# Reading the interface between a minibinder and Pcc1

A methionine projects from a helix of the target, transcription factor Pcc1 from Thermogladius, close to the exposed edge of a β-sheet. The starting minibinder, 74 residues long, rests against this methionine, pairs its third strand with the sheet edge and reaches the target's helices on either side.

Target sequence: MENKVELEVRGLDENITRSIVESLRPEIESLPEACRGELELKESTLRVVVSCTRIGLLRAVVNSIISTISMLMELKAVIEE

Starting binder sequence: SLLDELGPKGFVALARKYWKLRKKKGKKKRKVEIKPVSENIVEFVIGDLEIIAFVSVEDSELSPAEWQLSILNN

The predicted pose of the binder on its target:
């Protein structure tokens, strides 16, 4: 039994989606032993799945993922102005 | 566009440099909108992206939705 979050990222911009994959891949590959994750990109939809034995750790991992995505989207908005 | 010219990895590198400078300027708030959808589903809206989060938490005093609403308020 484990705590789990599945994120389904939807966007129209393939380049920003690929940037998200490139930034998240090392985060997923370096997850602590108490967690596991997978990253799958299909047809412009990015699926991120993280499960951890502890709720607090899962929260920290998900918060890191959301922060990383927010970082990329903020730069995109700055450049497009 | 600059994103097209840099490619995905180049854009990530630039974003990390930008983020360091942004933190030095004292900007701390992330622009993430959190929308509860149901007990186990939360939506995050970040600019043009919509992220649907399906949550299953075990042995918790918080419902999945309550847990998700707490993520970026700390």
């Amino acid at each position: 039994m484990e705590n789990k979050v599945e994120l389904e990222v939807r966007g129209l911009d393939e380049n920003i989606t690929r940037s998200i994959v490139e930034s998240l891949r090392p985060e997923i590959e370096s997850l602590p032993e108490a967690c596991r994750g997978e990253l799958e990109l299909k047809e412009s939809t990015l699926r991120v799945v993280v499960s951890c034995t502890r709720i607090g750790l899962l929260r920290a991992v998900v918060n890191s993922i959301i922060s990383t995505i927010s970082m990329l989207m903020e730069l995109k908005a700055v450049i497009e102005e | 566009s600059l994103l097209d010219e840099l490619g995905p990895k180049g854009f990530v590198a630039l974003a990390r440099k930008y983020w360091k400078l942004r933190k030095k300027k004292g900007k701390k708030k992330r622009k993430v909108e959190i929308k509860p959808v149901s007990e186990n589903i939360v939506e995050f809206v970040i600019g043009d992206l919509e992220i649907i989060a399906f949550v299953s938490v075990e042995d918790s005093e918080l419902s999945p939705a309550e847990w998700q609403l707490s993520i970026l308020n700390n």

Every structure and binding effect described here is computed, and none is measured. Each design is built on the baseline, meaning the best design so far, and only a predicted improvement is carried forward.

## The third strand

The first design is L49I/A53R/E58K. Binder Leu49 nestles against target Val9, Gly11 and Met73, the methionine above. Binder Ala53 grazes target Val5, Glu6 and Leu7, and binder Glu58 makes a backbone hydrogen bond with target Asn3. Carrying these mutations, the binder is predicted to bind far worse than the baseline.

No reliable bound arrangement emerges. Branching near the backbone at 49, bulk and charge at 53, or charge reversal at 58 could each contribute, and this design cannot separate them.

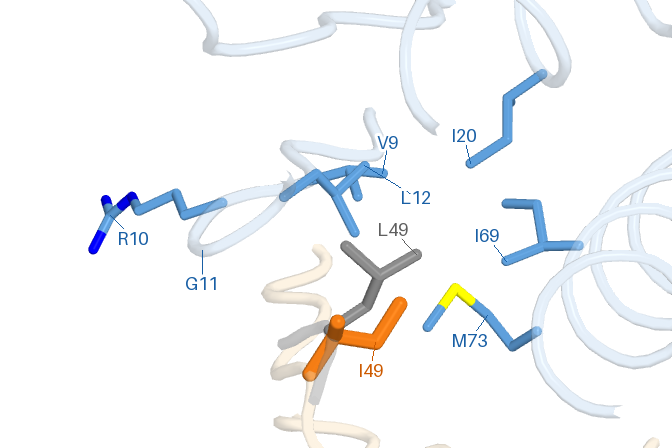
Binder mutation L49I, with the old side chain gray, the new one orange and target residues including Val9, Gly11 and Met73 blue. Here and below, any dashes link polar atoms that lie close in one sampled model; the text goes by what most predictions agree on, which may be fewer bonds.

## The N-terminal loop and first helix

P8L replaces a binder loop proline that lies against target Arg18 and forms a backbone hydrogen bond with target Ser19. Its predicted effect is to reduce target engagement relative to the baseline.

The leucine touches target Arg18, Ser19 and Glu22, but the hydrogen bond disappears, and binder Lys9, Phe11 and Val12 lose some of their original packing. Proline restricts the backbone, so it may have held this loop in a useful shape.

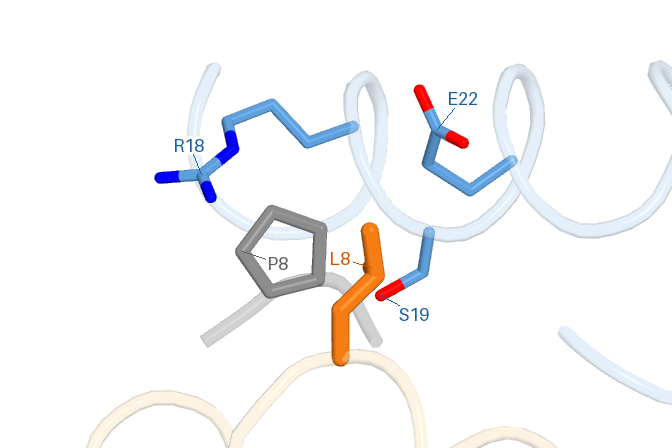
Binder mutation P8L beside target Arg18, Ser19 and Glu22.

D4G removes the side chain of binder Asp4, a loop residue hydrogen-bonded to target Asn15. Set against the baseline, this variant is modelled as a roughly equivalent binder.

Glycine makes no lasting contact with the target. The lost bond was probably worth little, as is common where water can satisfy both partners.

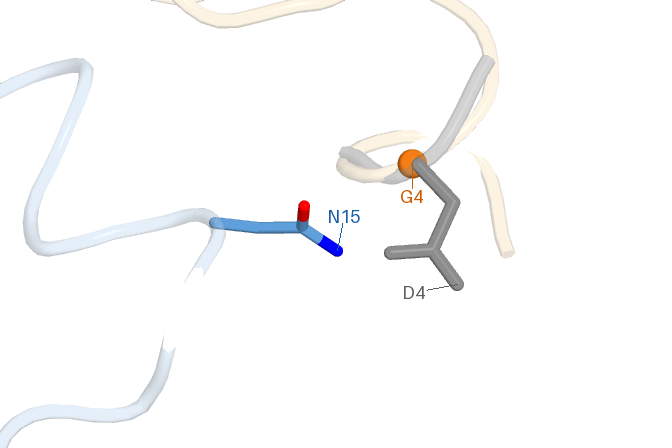
Binder mutation D4G with target Asn15.

W19N changes binder Trp19, whose ring extends from the first helix onto target Met71 and Glu74. For binding, the computed result is parity with the baseline.

Asparagine keeps only the Met71 contact, and binder Tyr18 loses its hydrogen bond to target Glu74. Meanwhile binder Arg30 settles onto target Ser70 and Met71, which may offset the losses.

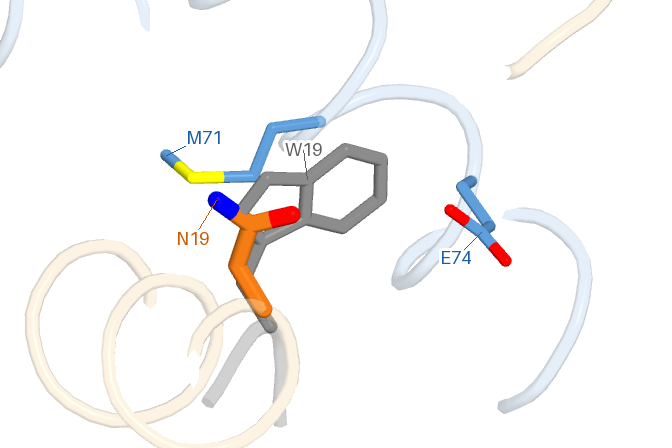
Binder mutation W19N against target Met71 and Glu74.

## The sheet edge and adjoining loop

I52V shortens binder Ile52, a third-strand residue whose backbone pairs with that of target Glu8. With this mutation, the binder is expected to bind much like the baseline.

Valine preserves the pairing. Both side chains are β-branched and suit a strand, so the extra carbon of isoleucine appears unnecessary.

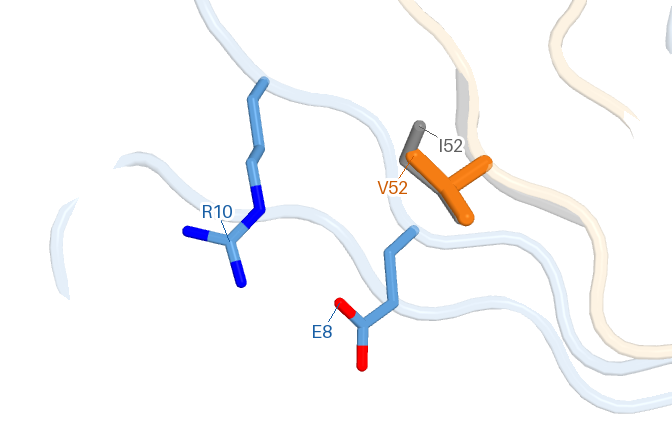
Binder mutation I52V near target Glu8 and Arg10.

D48Q neutralizes binder Asp48, a loop residue that only brushes target Arg10, Met73 and Lys76. Predicted engagement is comparable to the baseline.

Glutamine is similarly peripheral, skimming target Gly11, Met73 and Lys76, which suggests that the charge contributes little. The starting sequence remains the baseline.

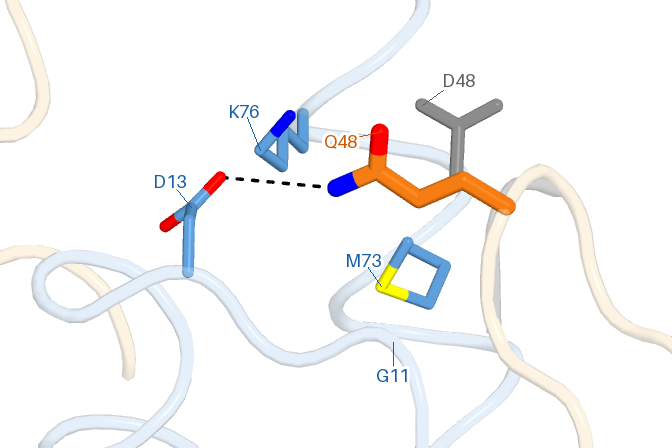
Binder mutation D48Q with target Gly11, Asp13, Met73 and Lys76.

## The second helix and neighboring strand

Q68F alters binder Gln68, which sits on the second helix and scarcely reaches target Val5. Compared with the baseline, the variant is a stronger predicted binder.

Phenylalanine fits against target Val5, Leu7 and Val62, a nonpolar patch spanning strand and helix. Burying this patch under a ring is the likely benefit, although contacts shift elsewhere too, including a new hydrogen bond from binder Ser56 to the backbone of target Glu2. Q68F joins the baseline.

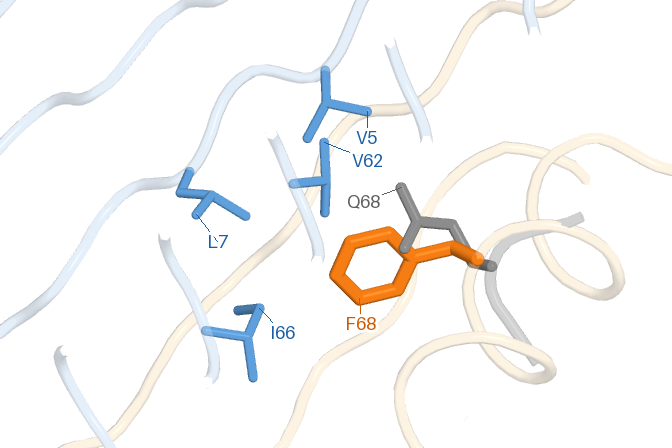
Binder mutation Q68F among target Val5, Leu7, Val62 and Ile66.

F54H exchanges the ring of binder Phe54, which pairs through its backbone with target Glu6 and lays its side chain over target Glu6 and Glu8. The binding prediction comes out level with the baseline.

Histidine retains the backbone bond without the packing, so that packing seems dispensable. Phe54 stays in the baseline.

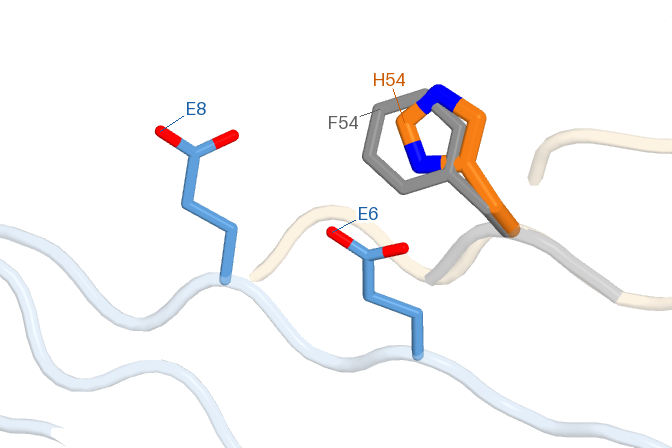
Binder mutation F54H beside target Glu6 and Glu8.

V57L lengthens binder Val57, which leans on target Ile55 from the loop after the third strand. Carrying V57L, the binder is predicted to bind about as well as the baseline.

Leucine leaves Ile55 and only skims target Asn3 and Leu58, while the bond from binder Ser56 to target Glu2 disappears. This corner apparently tolerates some rearrangement.

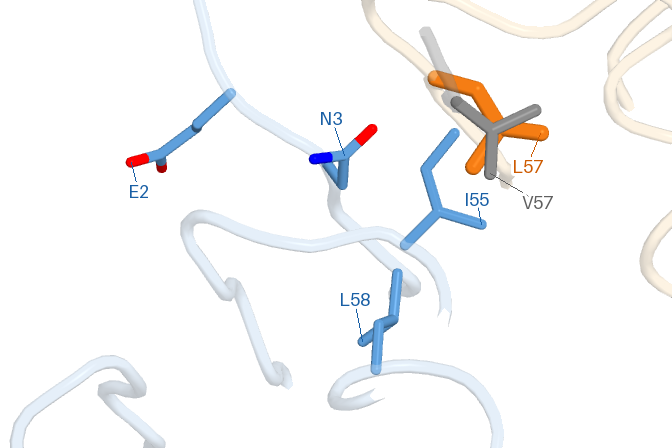
Binder mutation V57L with target Glu2, Asn3, Ile55 and Leu58.

## Along the target's C-terminal helix

F11D/R22L/P36Q changes three parts of the binder. Its loop residue Phe11 contacts target Ile16, Leu72, Leu75, Lys76 and Ile79. Binder Arg22, in the first helix, forms a salt bridge with target Glu74, and binder Pro36, in the first strand, has no stable target contact. Together the mutations improve predicted engagement over the baseline.

Binder Asp11 and Gln36 make no persistent target contact, while Leu22 meets target Val78. Binder Leu3 moves from target Asn15 onto Lys76 and Ile79, and the hydrogen bonds from binder Asp4 and Pro8 vanish. The N-terminal region seems to resettle, but these contacts do not clearly explain the gain, and no single mutation can be credited. All three enter the baseline.

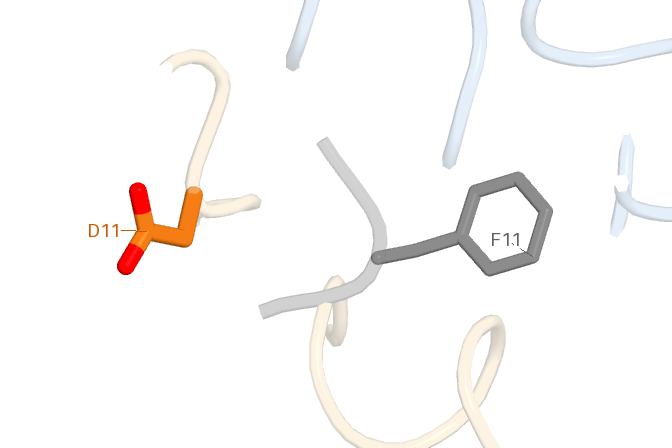
Binder mutation F11D, with the old binder laid onto the new pose and no target residue close enough to draw.

## Between the target's strand and helix

I51R puts arginine in place of binder Ile51, which presses on target Leu7 and Val9 from the third strand. Set against the baseline, this variant is a far weaker predicted binder.

The model finds no convincing way to seat it on the target. A long, charged side chain is probably hard to accommodate here, since it would have to shed water to sit among nonpolar neighbors.

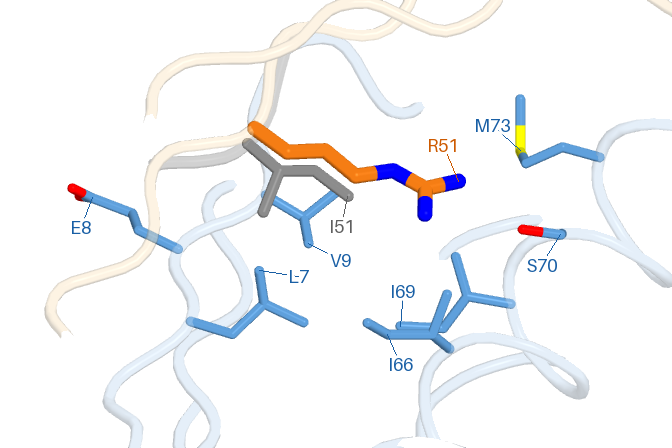
Binder mutation I51R with target residues including Leu7, Val9, Ile66 and Ile69.

G47D adds a side chain to binder Gly47, a loop residue in glancing contact with target Met73. The computed outcome for binding is a tie with the baseline.

Aspartate rests on Met73, and binder Arg30 gains hydrogen bonds to target Asn63 and Ser67, while binder Leu3 and Ile46 lose some packing. These changes may cancel, and Gly47 is kept.

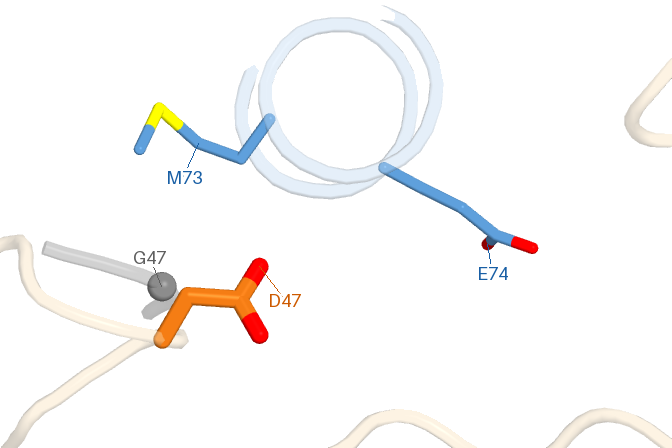
Binder mutation G47D near target Met73 and Glu74.

A53N/F54D/I71V spans the third strand and second helix. Binder Ala53 lightly touches target Glu6 and Leu7, binder Phe54 pairs with target Glu6 and covers Glu6 and Glu8, and binder Ile71 sits against target Arg59, Val62 and Asn63. With these mutations, the binder is expected to bind far worse than the baseline.

There is no dependable complex to inspect. Plausible costs include crowding at 53, an acid beside the target's glutamates at 54 and reduced packing at 71, but their shares are unknown.

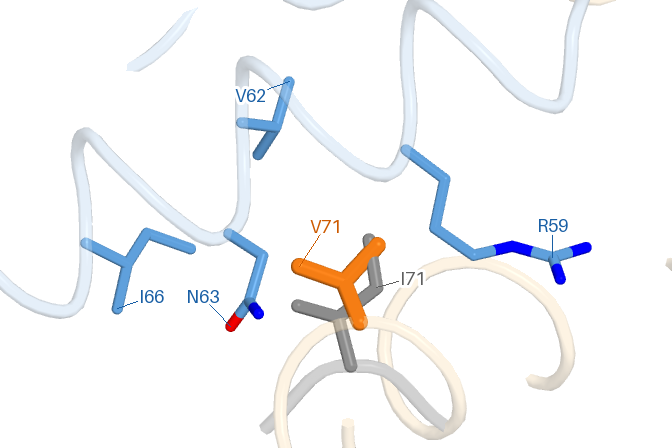
Binder mutation I71V with target Arg59, Val62, Asn63 and Ile66.

A53L enlarges binder Ala53 alone, with its faint contacts to target Glu6 and Leu7. Predicted engagement falls sharply relative to the baseline.

Leucine does pack against Leu7, but binder Ile46 loses target Ile69, binder Phe54 loses target Glu8, and binder Ser56 loses its bond to target Glu2. The added bulk may push the strand out of position. This would fit both triple mutants that enlarged Ala53, and it shows why a lightly touching residue need not have room to grow.

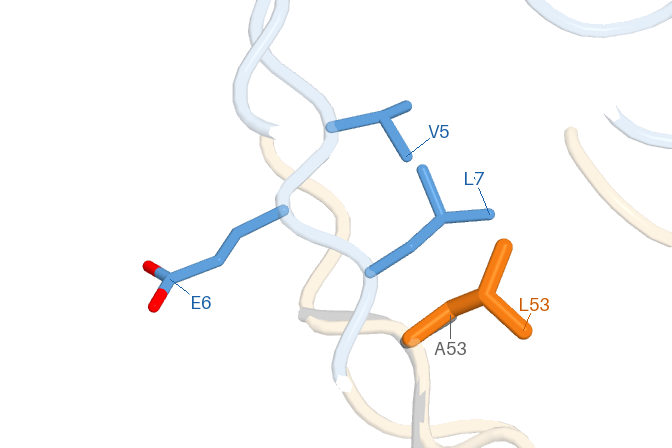
Binder mutation A53L beside target Val5, Glu6 and Leu7.

## Rings and charges around the paired strands

F68I replaces binder Phe68, which in this baseline contacts target Leu7 and Val62. The variant is modelled as a weaker binder than the baseline.

Isoleucine holds no steady contact with the target, although binder Trp67 now reaches target Val62. Since neither glutamine nor isoleucine matches phenylalanine, the position probably needs the reach and shape of a ring as well as nonpolar character.

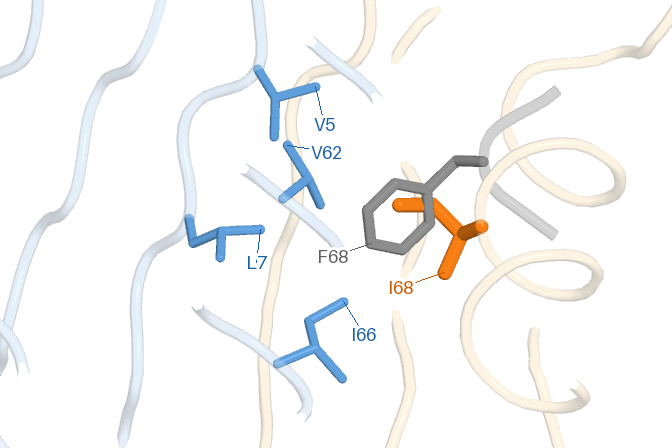
Binder mutation F68I among target Val5, Leu7, Val62 and Ile66.

F54H returns on a baseline that now includes F11D/R22L/P36Q. Binder Phe54 still pairs with target Glu6 and lies across Glu6 and Glu8. The predicted result for binding is a gain over the baseline, and F54H is carried forward.

Histidine again keeps just the backbone bond. Binder Leu72 gains contact with target Ile66, while binder Leu3 and Ile46 lose some packing. A polar ring may sit comfortably beside glutamates, but the same mutation was neutral earlier. Its benefit seems to depend on the surrounding sequence, for reasons the contacts leave unclear.

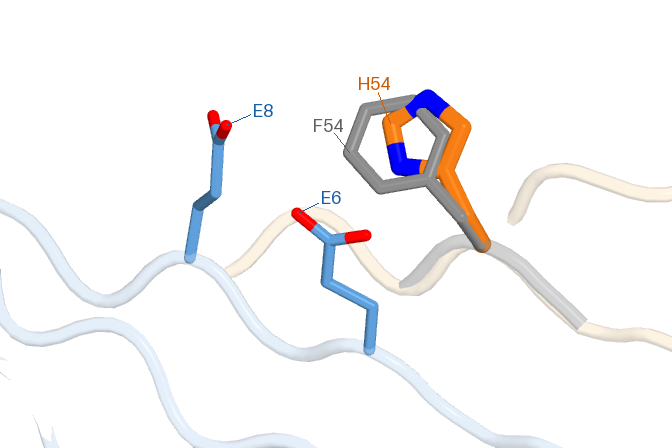
Binder mutation F54H with target Glu6 and Glu8.

D48N removes the charge from binder Asp48, which now forms a salt bridge with target Lys76. Carrying D48N, the binder is predicted to bind like the baseline.

Asparagine gives up the bridge and merely brushes target Arg10, Gly11 and Met73. As with D48Q, the charge seems to matter little, perhaps because water screens it. Asp48 is retained.

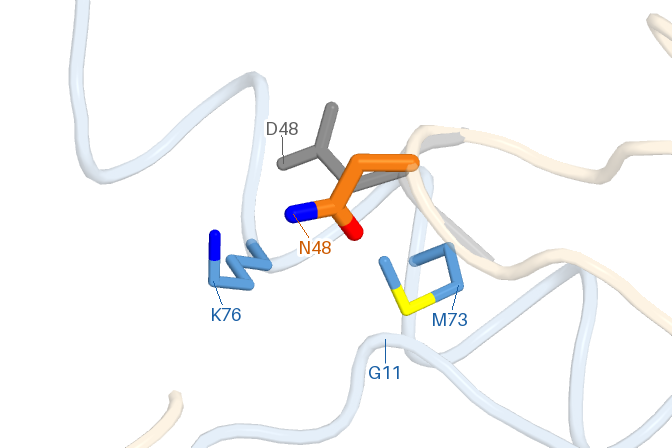
Binder mutation D48N near target Gly11, Met73 and Lys76.

W67F shrinks the ring of binder Trp67, which reaches from the second helix to target Val5, Ile55, Leu58 and Arg59. Computed engagement is greatly reduced relative to the baseline.

Phenylalanine keeps the contacts on the target's helix but misses Val5 on its strand. Tryptophan's larger ring system is probably needed to span the gap between them.

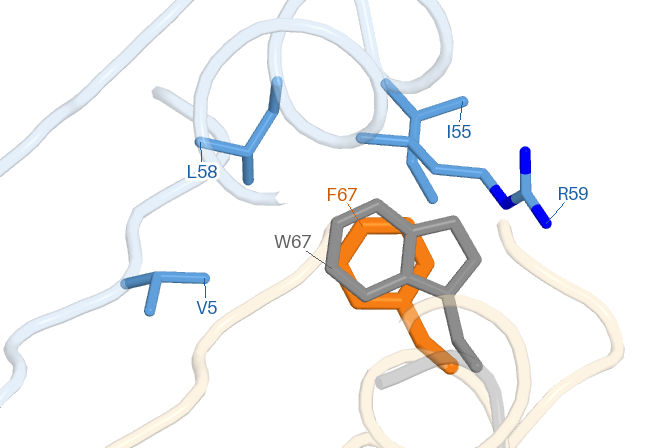
Binder mutation W67F among target Val5, Ile55, Leu58 and Arg59.

## The whole interface

The best design overall carries F11D/R22L/P36Q/F54H/Q68F. It is predicted to bind far better than the starting binder, and its interface is modelled with confidence.

Final binder sequence: SLLDELGPKGDVALARKYWKLLKKKGKKKRKVEIKQVSENIVEFVIGDLEIIAHVSVEDSELSPAEWFLSILNN

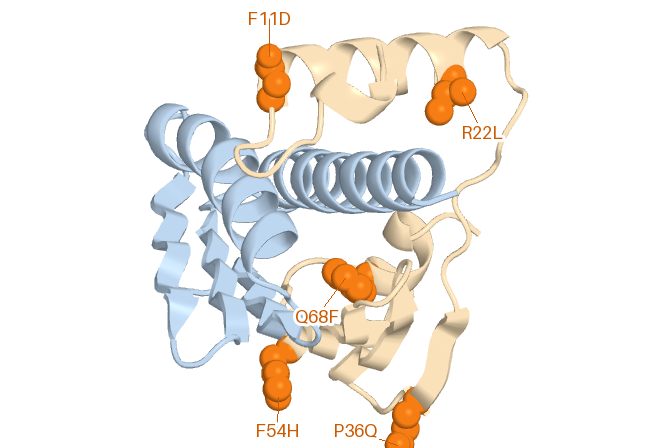
The final complex, with the target pale blue, the binder pale orange and side chains that differ from the start shown as orange spheres.

The predictions favor a binder that extends the target's sheet, pairing the backbones of binder residues 50, 52, 54 and 56 with target Arg10, Glu8, Glu6 and Lys4. Along that strand they favor a nonpolar side chain at 51 and a small alanine at 53. Valine serves as well as isoleucine at 52, and histidine at 54 matches or exceeds phenylalanine, depending on the background. On the binder's second helix, they favor tryptophan at 67 and phenylalanine at 68, each bridging the target's strand and helix.

The predictions are more forgiving at binder positions 4, 19, 47, 48 and 57, although they prefer proline to leucine at 8 and support F11D/R22L/P36Q only as a set. The changes they most clearly argue against are arginine at 51, added bulk at 53, a smaller ring at 67 and loss of the ring at 68.